# Redesigning a minibinder against an LprI-like protein

The target is the lysozyme inhibitor LprI-like N-terminal domain-containing protein from Rhodobacterales.

Target sequence: MRGGRIFGIGMALLLAARPAVAQDILYSDDATRACLTAAQDSVAQEACIGASANACMSANDLGGTTMGMGGCLDREYQYWDGLLNAYYQTAIARAKKMDAEVRAYTPEAAVAEQTLREMQRAWIPYRDAACDFERAQWGGGTGGGPAAVGCLMRMTGEQALSLGRFGYGQ

Starting binder sequence: MSELDELLDRRHKIRFYFWVMRELYLQSKASGDPSSDGDFSYQDIERYLEERGPEEAERLFREFMRSR

All structures and binding effects described here are computed, so however plausible they seem, none has been measured.

## Round 1: Arg10 to Val

With Arg10 to Val in the binder, predicted binding comes out far weaker than for the starting design, which remains the running best. Arg10, in the binder's second helix, rests against the target's Ala47, while the variant has no reliable docked position. Valine is short and branches close to the backbone, which may suit this helical site poorly, but the loss of so modest a contact does not explain the size of the drop.

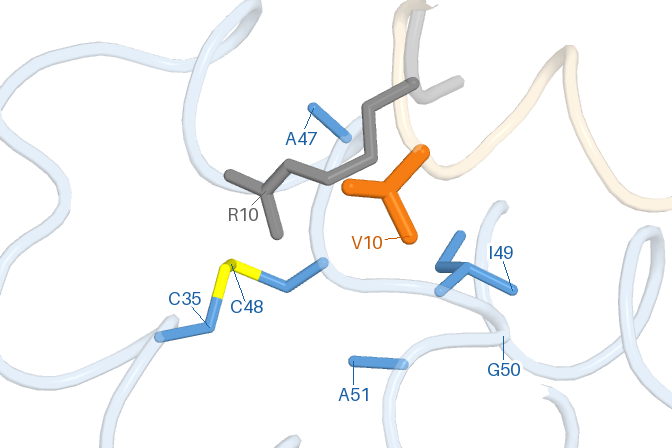
Arg10 to Val is overlaid on the earlier pose near the target's Ala47 and Gly50, with the old side chain gray, the new one orange and target residues blue. Dashes in these pictures mark polar contacts in a single prediction; only those that persist from model to model count as bonds in the text.

## Round 2: Glu46 to Asp

If the binder takes on Glu46 to Asp, its engagement with the target will likely be enhanced. Glu46, in the third helix, hydrogen bonds to the target's Ser58, whereas the shorter aspartate keeps no lasting contact. Elsewhere, the backbone of the binder's loop residues Asp37 and Gly38 gains hydrogen bonds to the target's Thr142, while the binder's Lys13, Ser41 and Gln43 give up contacts. The benefit may come from this reseating of the loop. The edit is carried forward.

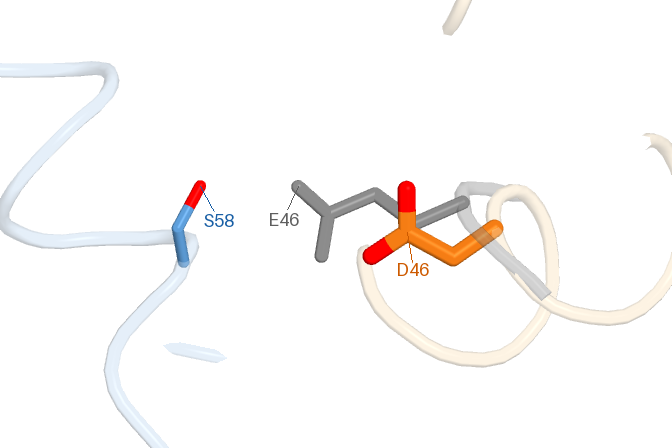
Glu46 to Asp is shown with the target's Ser58.

## Round 3: Tyr42 to Trp

With Tyr42 to Trp installed, the design is predicted to prove a far inferior binder. Tyr42, in the binder's third helix, hydrogen bonds to the target's Asn54, lies against its Met57 and Met69, and forms a backbone hydrogen bond with its Gly64. The variant cannot be placed with confidence. Tryptophan is larger and lacks the hydroxyl, which the binder in its present form may struggle to accommodate. Tyrosine stays.

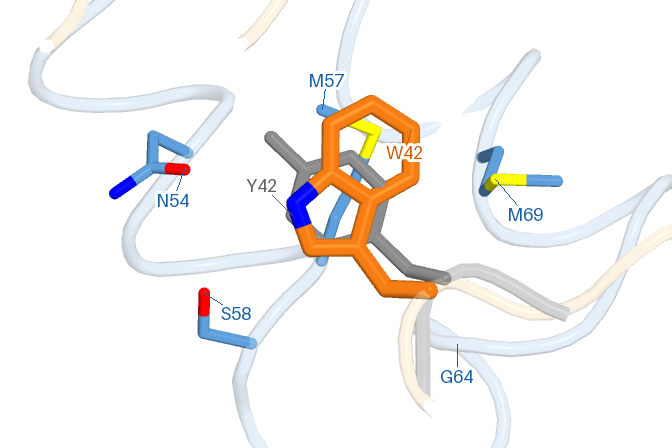
Tyr42 to Trp is overlaid on the earlier pose among the target's Asn54, Met57 and Met69.

## Round 4: Gln43 to Tyr

When Gln43 to Tyr is introduced into the running best, modelled binding is greatly weakened. Gln43, also in the binder's third helix, hydrogen bonds to the backbone of the target's Met57. A slim, flexible amide is well suited to reaching a backbone, and a rigid ring probably cannot do the same job. No convincing complex emerges, and the edit is dropped.

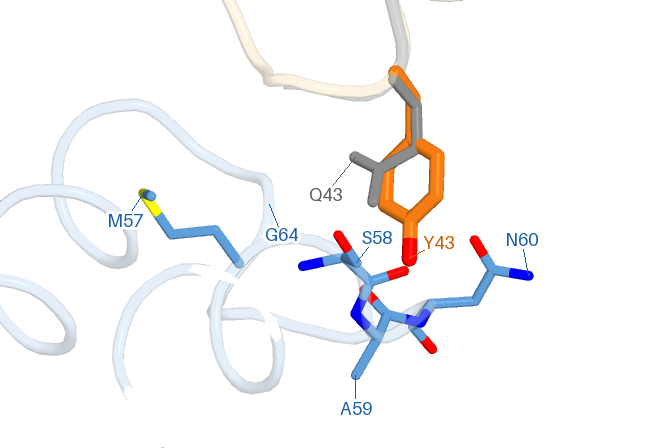
Gln43 to Tyr is overlaid on the earlier pose near the target's Met57, Ser58 and Asn60.

## Round 5: Ile14 to Lys, Asp37 to Asn and Phe40 to Met

With Ile14 to Lys, Asp37 to Asn and Phe40 to Met, predicted binding comes out far weaker than for the running best. The binder's Ile14, in the second helix, nestles among the target's Gly50, Asn54, Met57 and Leu73. In the binder's loop, Asp37 and Phe40 use their backbones to hydrogen bond to the target's Thr142 and Thr66, respectively. The variant has no dependable binding mode. A charge in the largely nonpolar site around Ile14 is a plausible cause, but the edits cannot be judged separately. None is kept.

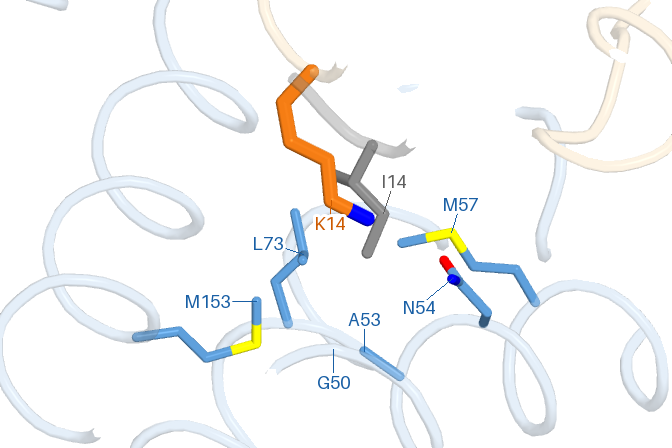
Ile14 to Lys is shown with the target's Gly50, Asn54, Met57 and Leu73.

## Round 6: Ser41 to Phe

If the binder takes on Ser41 to Phe, its engagement with the target will likely be severely impaired. Ser41, in the loop before the binder's third helix, only grazes the target's Gly64 and Met69. With phenylalanine, the docking becomes uncertain. A light contact need not mean spare room, and the ring may crowd the interface or disturb the loop. Serine is retained.

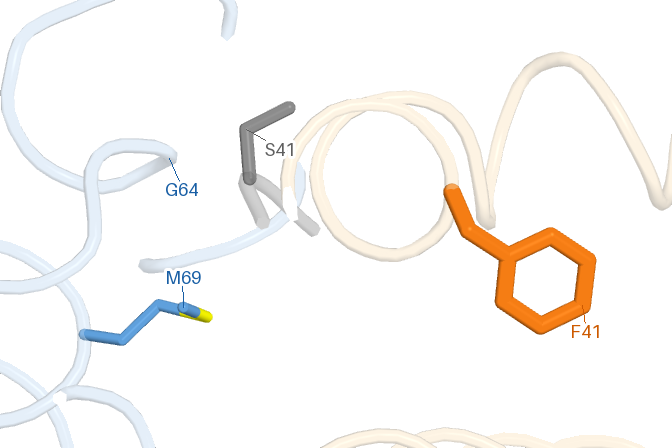
Ser41 to Phe is overlaid on the earlier pose beside the target's Gly64 and Met69.

## Round 7: Arg11 to Ala

With Arg11 to Ala installed, the design is expected to prove a much poorer binder. Arg11, in the binder's second helix, leans on the target's Ala47, and the variant finds no well-defined position on the target. Alanine generally favors helices, so the trouble may be that a lone methyl group offers too little packing surface, though that remains an inference. The edit is discarded.

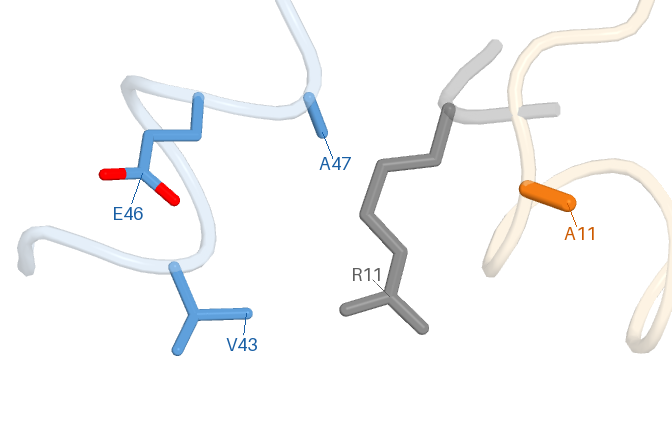
Arg11 to Ala is overlaid on the earlier pose near the target's Val43, Glu46 and Ala47.

## Round 8: Phe18 to Met, Arg22 to Tyr and Tyr42 to Phe

When Phe18 to Met, Arg22 to Tyr and Tyr42 to Phe are introduced into the running best, predicted binding is sharply weakened. In the binder's second helix, Phe18 occupies a hydrophobic patch formed by the target's Met69, Leu73, Pro146 and Ala147. The binder's Arg22 hydrogen bonds to the target's Gln137 and lies along its Trp138.

The edits replace a rigid ring with a flexible chain, remove the arginine's hydrogen-bonding head, and strip the binder's Tyr42 of the hydroxyl suited to the target's Asn54. Any of these could contribute to the lack of a credible complex. All are set aside.

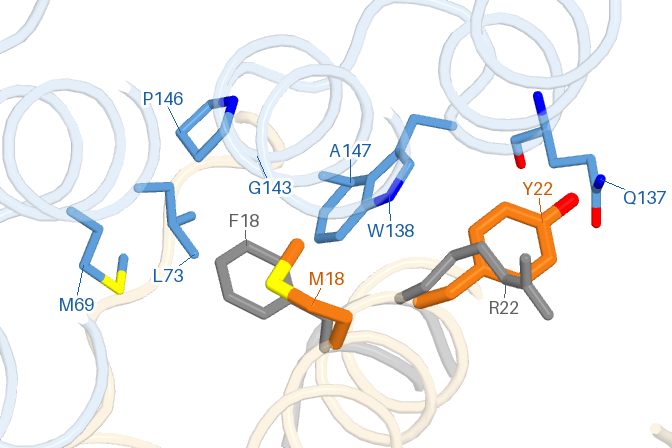
Phe18 to Met and Arg22 to Tyr are overlaid on the earlier pose near the target's Met69, Leu73, Gln137 and Trp138.

## Round 9: Ile14 to Tyr

With Ile14 to Tyr, computed binding comes out weaker than for the running best. The tyrosine still touches the target's Gly50, reaches its Met153 and makes a backbone hydrogen bond to its Asn54, but it loses isoleucine's packing against the target's Met57 and Leu73. The binder's Lys13 and Ser41 gain contacts, while its Tyr42 loses the backbone bond to the target's Gly64. The site appears to prefer a compact, nonpolar side chain, and isoleucine stays.

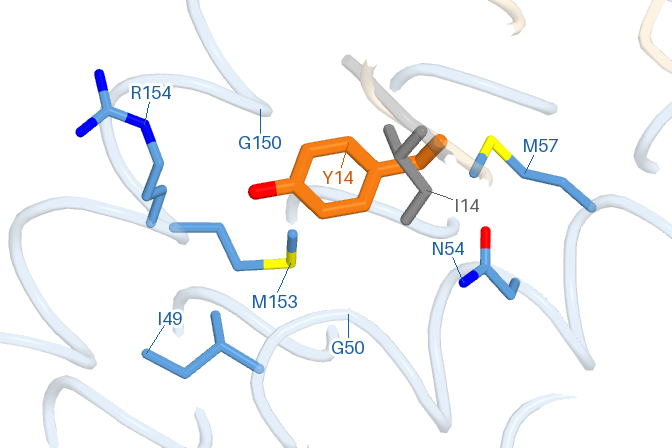
Ile14 to Tyr is shown with the target's Gly50, Asn54, Met57 and Met153.

## Round 10: Ile45 to Ala

If the binder takes on Ile45 to Ala, its engagement with the target will likely be enhanced. Neither side chain at this third-helix position touches the target consistently, so the effect seems indirect. The binder's Lys13 now packs against and hydrogen bonds to the target's Asn54, and its Arg11 meets the target's Glu46. Meanwhile, the binder's Asp37 and Gly38 lose their bonds to the target's Thr142. A smaller side chain may let the helices settle differently. This variant becomes the running best.

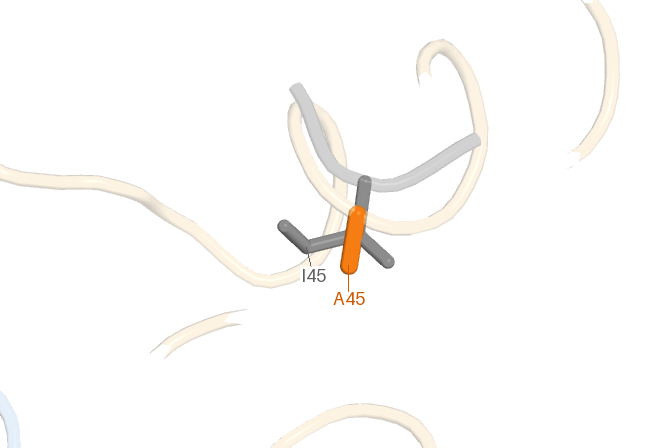
Ile45 to Ala is shown with no target residue close enough to be drawn.

## Round 11: Tyr42 to Trp

With Tyr42 to Trp installed in the updated running best, the design is predicted to prove a far inferior binder. Here the binder's Tyr42 hydrogen bonds to the target's Asn54, sits against its Met57, Gly63 and Met69, and pairs with the backbone of its Gly63. As in round 3, the variant has no trustworthy placement, so shrinking the binder's residue 45 is apparently not enough to admit the larger ring. Tyrosine is kept.

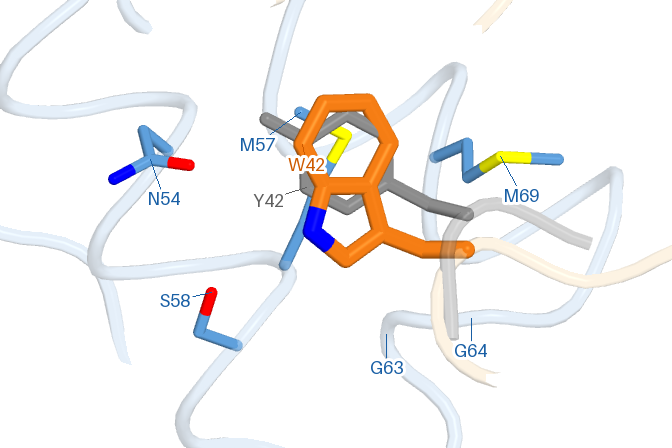
Tyr42 to Trp is shown with the target's Asn54, Met57, Gly63 and Met69.

## Round 12: Arg10 to Glu

When Arg10 to Glu is introduced into the running best, modelled binding is weakened. The binder's Arg10 only brushes the target's Cys35 and Ala47. Glutamate engages more closely, packing against the target's Gly50 and Ala51, hydrogen bonding to its Asn54 and pairing backbones with its Ala47.

The neighbors shift too. The binder's Asp9 meets the target's Ala47, its Arg11 leaves the target's Glu46 and Ala47 for Ile49 and Arg154, and its Lys13 loses the hydrogen bond to the target's Asn54. Bringing two arginines together may offset the new contacts. The edit is not kept.

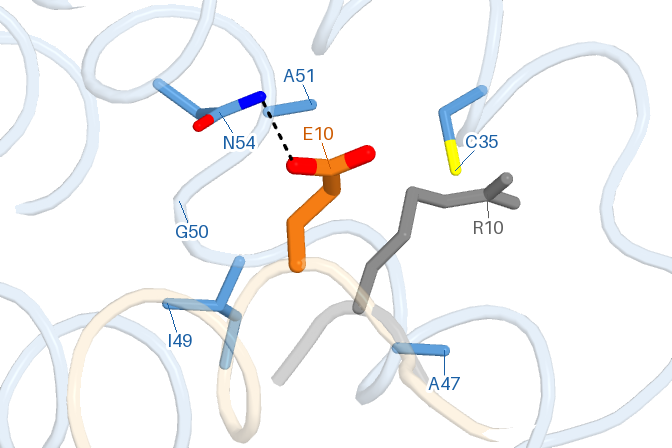
Arg10 to Glu is shown with the target's Ala47, Gly50, Ala51 and Asn54.

## Round 13: Ile14 to Gln, Met21 to Arg and Gln43 to Ala

With Ile14 to Gln, Met21 to Arg and Gln43 to Ala, predicted binding comes out far weaker than for the running best. The binder's Ile14 covers the target's Met57 and Leu73, and its Met21, further along the second helix, contacts the target's Met69 and Trp138. Its Gln43 hydrogen bonds to the target's backbone at Met57, Asn60 and Gly63. The variant does not dock convincingly. Polar groups at hydrophobic sites and the missing amide are all plausible causes, and none is isolated. The running best is unchanged.

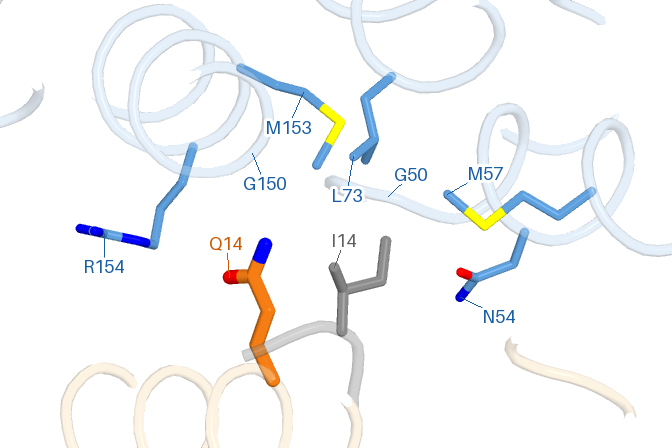
Ile14 to Gln is shown with the target's Gly50, Asn54, Met57 and Leu73.

## Round 14: Leu26 to Phe

If the binder takes on Leu26 to Phe, its engagement with the target will likely be enhanced. Leu26, in the second helix, has no persistent contact with the target, whereas phenylalanine reaches the target's Trp138. The broad ring probably extends the hydrophobic interface by meeting another aromatic surface, and no contacts are lost elsewhere. The edit is carried forward.

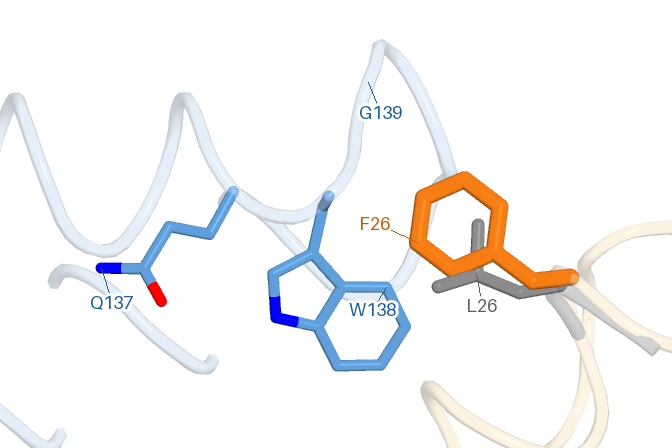
Leu26 to Phe is shown with the target's Gln137, Trp138 and Gly139.

## Round 15: Arg10 to Pro, Arg11 to Val and Arg15 to Glu

With Arg10 to Pro, Arg11 to Val and Arg15 to Glu installed, the design is predicted to prove a superior binder. Where the binder's Arg10 has no steady partner, proline packs against the target's Gly50 and Ala51, and it sits at the start of the second helix, where prolines are often tolerated. The binder's residue 11 leaves the target's Ala47 to pair backbones with its Ile49 and rest against its Arg154. At position 15, an arginine close to the target's like-charged Arg154 gives way to a glutamate that forms a salt bridge with it.

The binder's Asp9 also picks up the target's Ala47, while its Ser41 loses contacts. Turning repulsion into attraction is an appealing explanation, but the credit belongs to the set, which is carried forward whole.

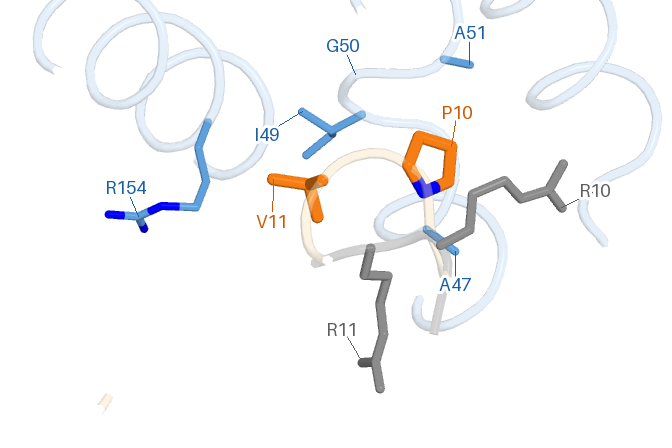
Arg11 to Val and Arg10 to Pro are shown near the target's Ile49, Gly50, Ala51 and Arg154, with the old binder overlaid on the new pose.

## Round 16: Tyr42 to Trp

When Tyr42 to Trp is introduced into this running best, predicted binding is left essentially unchanged. Tryptophan preserves the packing against the target's Met57, Gly64 and Met69 and the backbone bond to Gly64, while trading the hydrogen bond to the target's Asn54 for one to its Ser58. The binder's Lys13 also loses its bond to that asparagine. The contrast with rounds 3 and 11 suggests that an interface better anchored elsewhere can absorb the larger ring. With nothing gained, tyrosine stays.

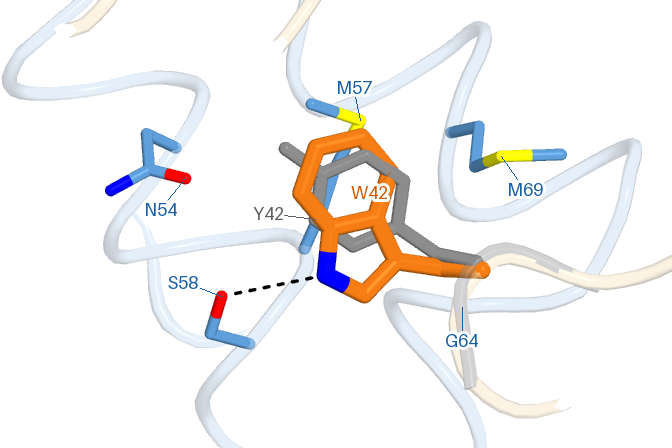
Tyr42 to Trp is shown with the target's Asn54, Met57, Ser58 and Met69.

## Round 17: Phe18 to Tyr

With Phe18 to Tyr, computed binding comes out far weaker than for the running best. Both rings pack against the target's Met69, Leu73, Pro146 and Ala147, so the contacts alone do not explain the loss. The added hydroxyl may have to shed water in a nonpolar site without finding a hydrogen-bond partner. Phenylalanine is retained.

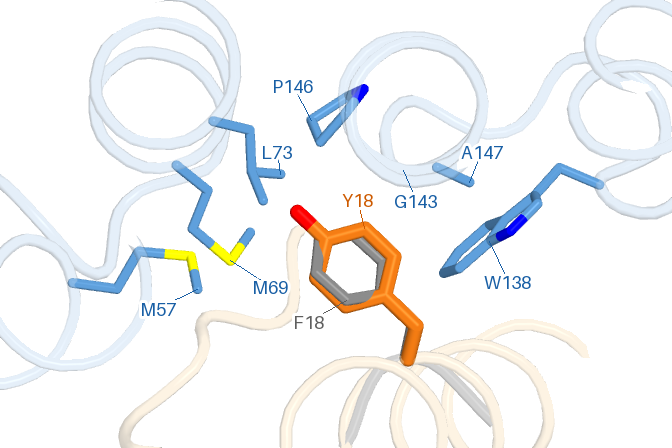
Phe18 to Tyr is shown with the target's Met69, Leu73, Pro146 and Ala147.

## Round 18: Phe18 to Asp

If the binder takes on Phe18 to Asp, its engagement with the target will likely be severely impaired. The edit removes the ring from the same hydrophobic patch and substitutes a short, charged side chain, and no reliable complex results. Together with the tyrosine variant, this suggests that the site needs both bulk and a nonpolar surface. The edit is dropped.

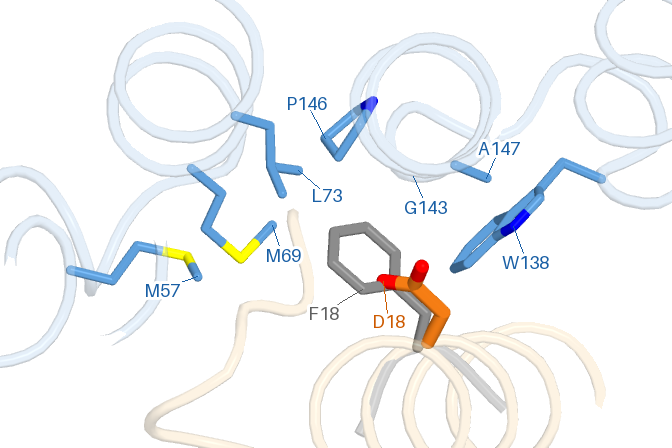
Phe18 to Asp is shown with the target's Met69, Leu73, Pro146 and Ala147.

## The resulting design

The best design overall comes from round 15 and carries Arg10 to Pro, Arg11 to Val, Arg15 to Glu, Leu26 to Phe, Ile45 to Ala and Glu46 to Asp. It is predicted to bind far better than the starting design, with a confidently modelled interface.

Final binder sequence: MSELDELLDPVHKIEFYFWVMRELYFQSKASGDPSSDGDFSYQDADRYLEERGPEEAERLFREFMRSR

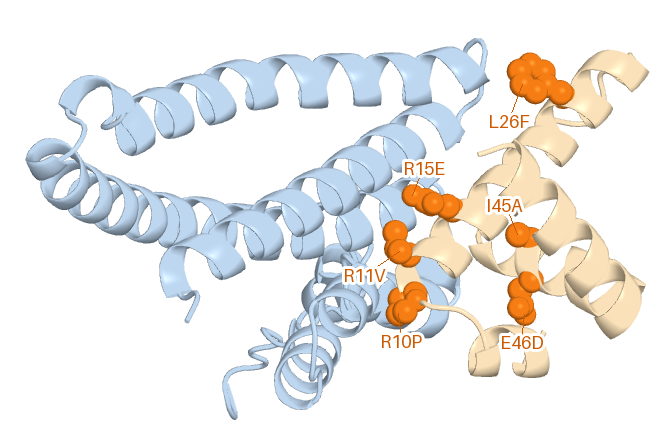
The whole final complex shows the target in pale blue and the binder in pale orange, with side chains that differ from the start as orange spheres.

## What this target wants from a binder

The predictions favor a hydrophobic core along the binder's second helix: a compact Ile14 against the target's Met57 and Leu73, Phe18 on its Met69, Leu73, Pro146 and Ala147, Met21 on its Met69, and Phe26 on its Trp138. At the start of that helix, they favor Pro10, Val11 and Glu15 as a set, with the acid facing the target's Arg154.

Polar contacts surround this core in the modelled complex. The binder's Lys13 and Tyr42 hydrogen bond to the target's Asn54, its Arg22 to the target's Gln137, its Asp39 to the target's Thr66 and Thr142, and its Gln43 to the target's backbone. Binder position 42 suits a ring that can also hydrogen bond, with tryptophan tolerated only in the most refined design. Shorter side chains are favored at binder positions 45 and 46, although neither holds the target directly.

The predictions argue against polar or charged groups at binder position 18, and against the large rings tried at positions 14, 41 and 43. Valine at binder position 10, glutamate there, and alanine at position 11 each fare poorly as single edits. More tentatively, positive charge beside the target's Arg154 is best avoided.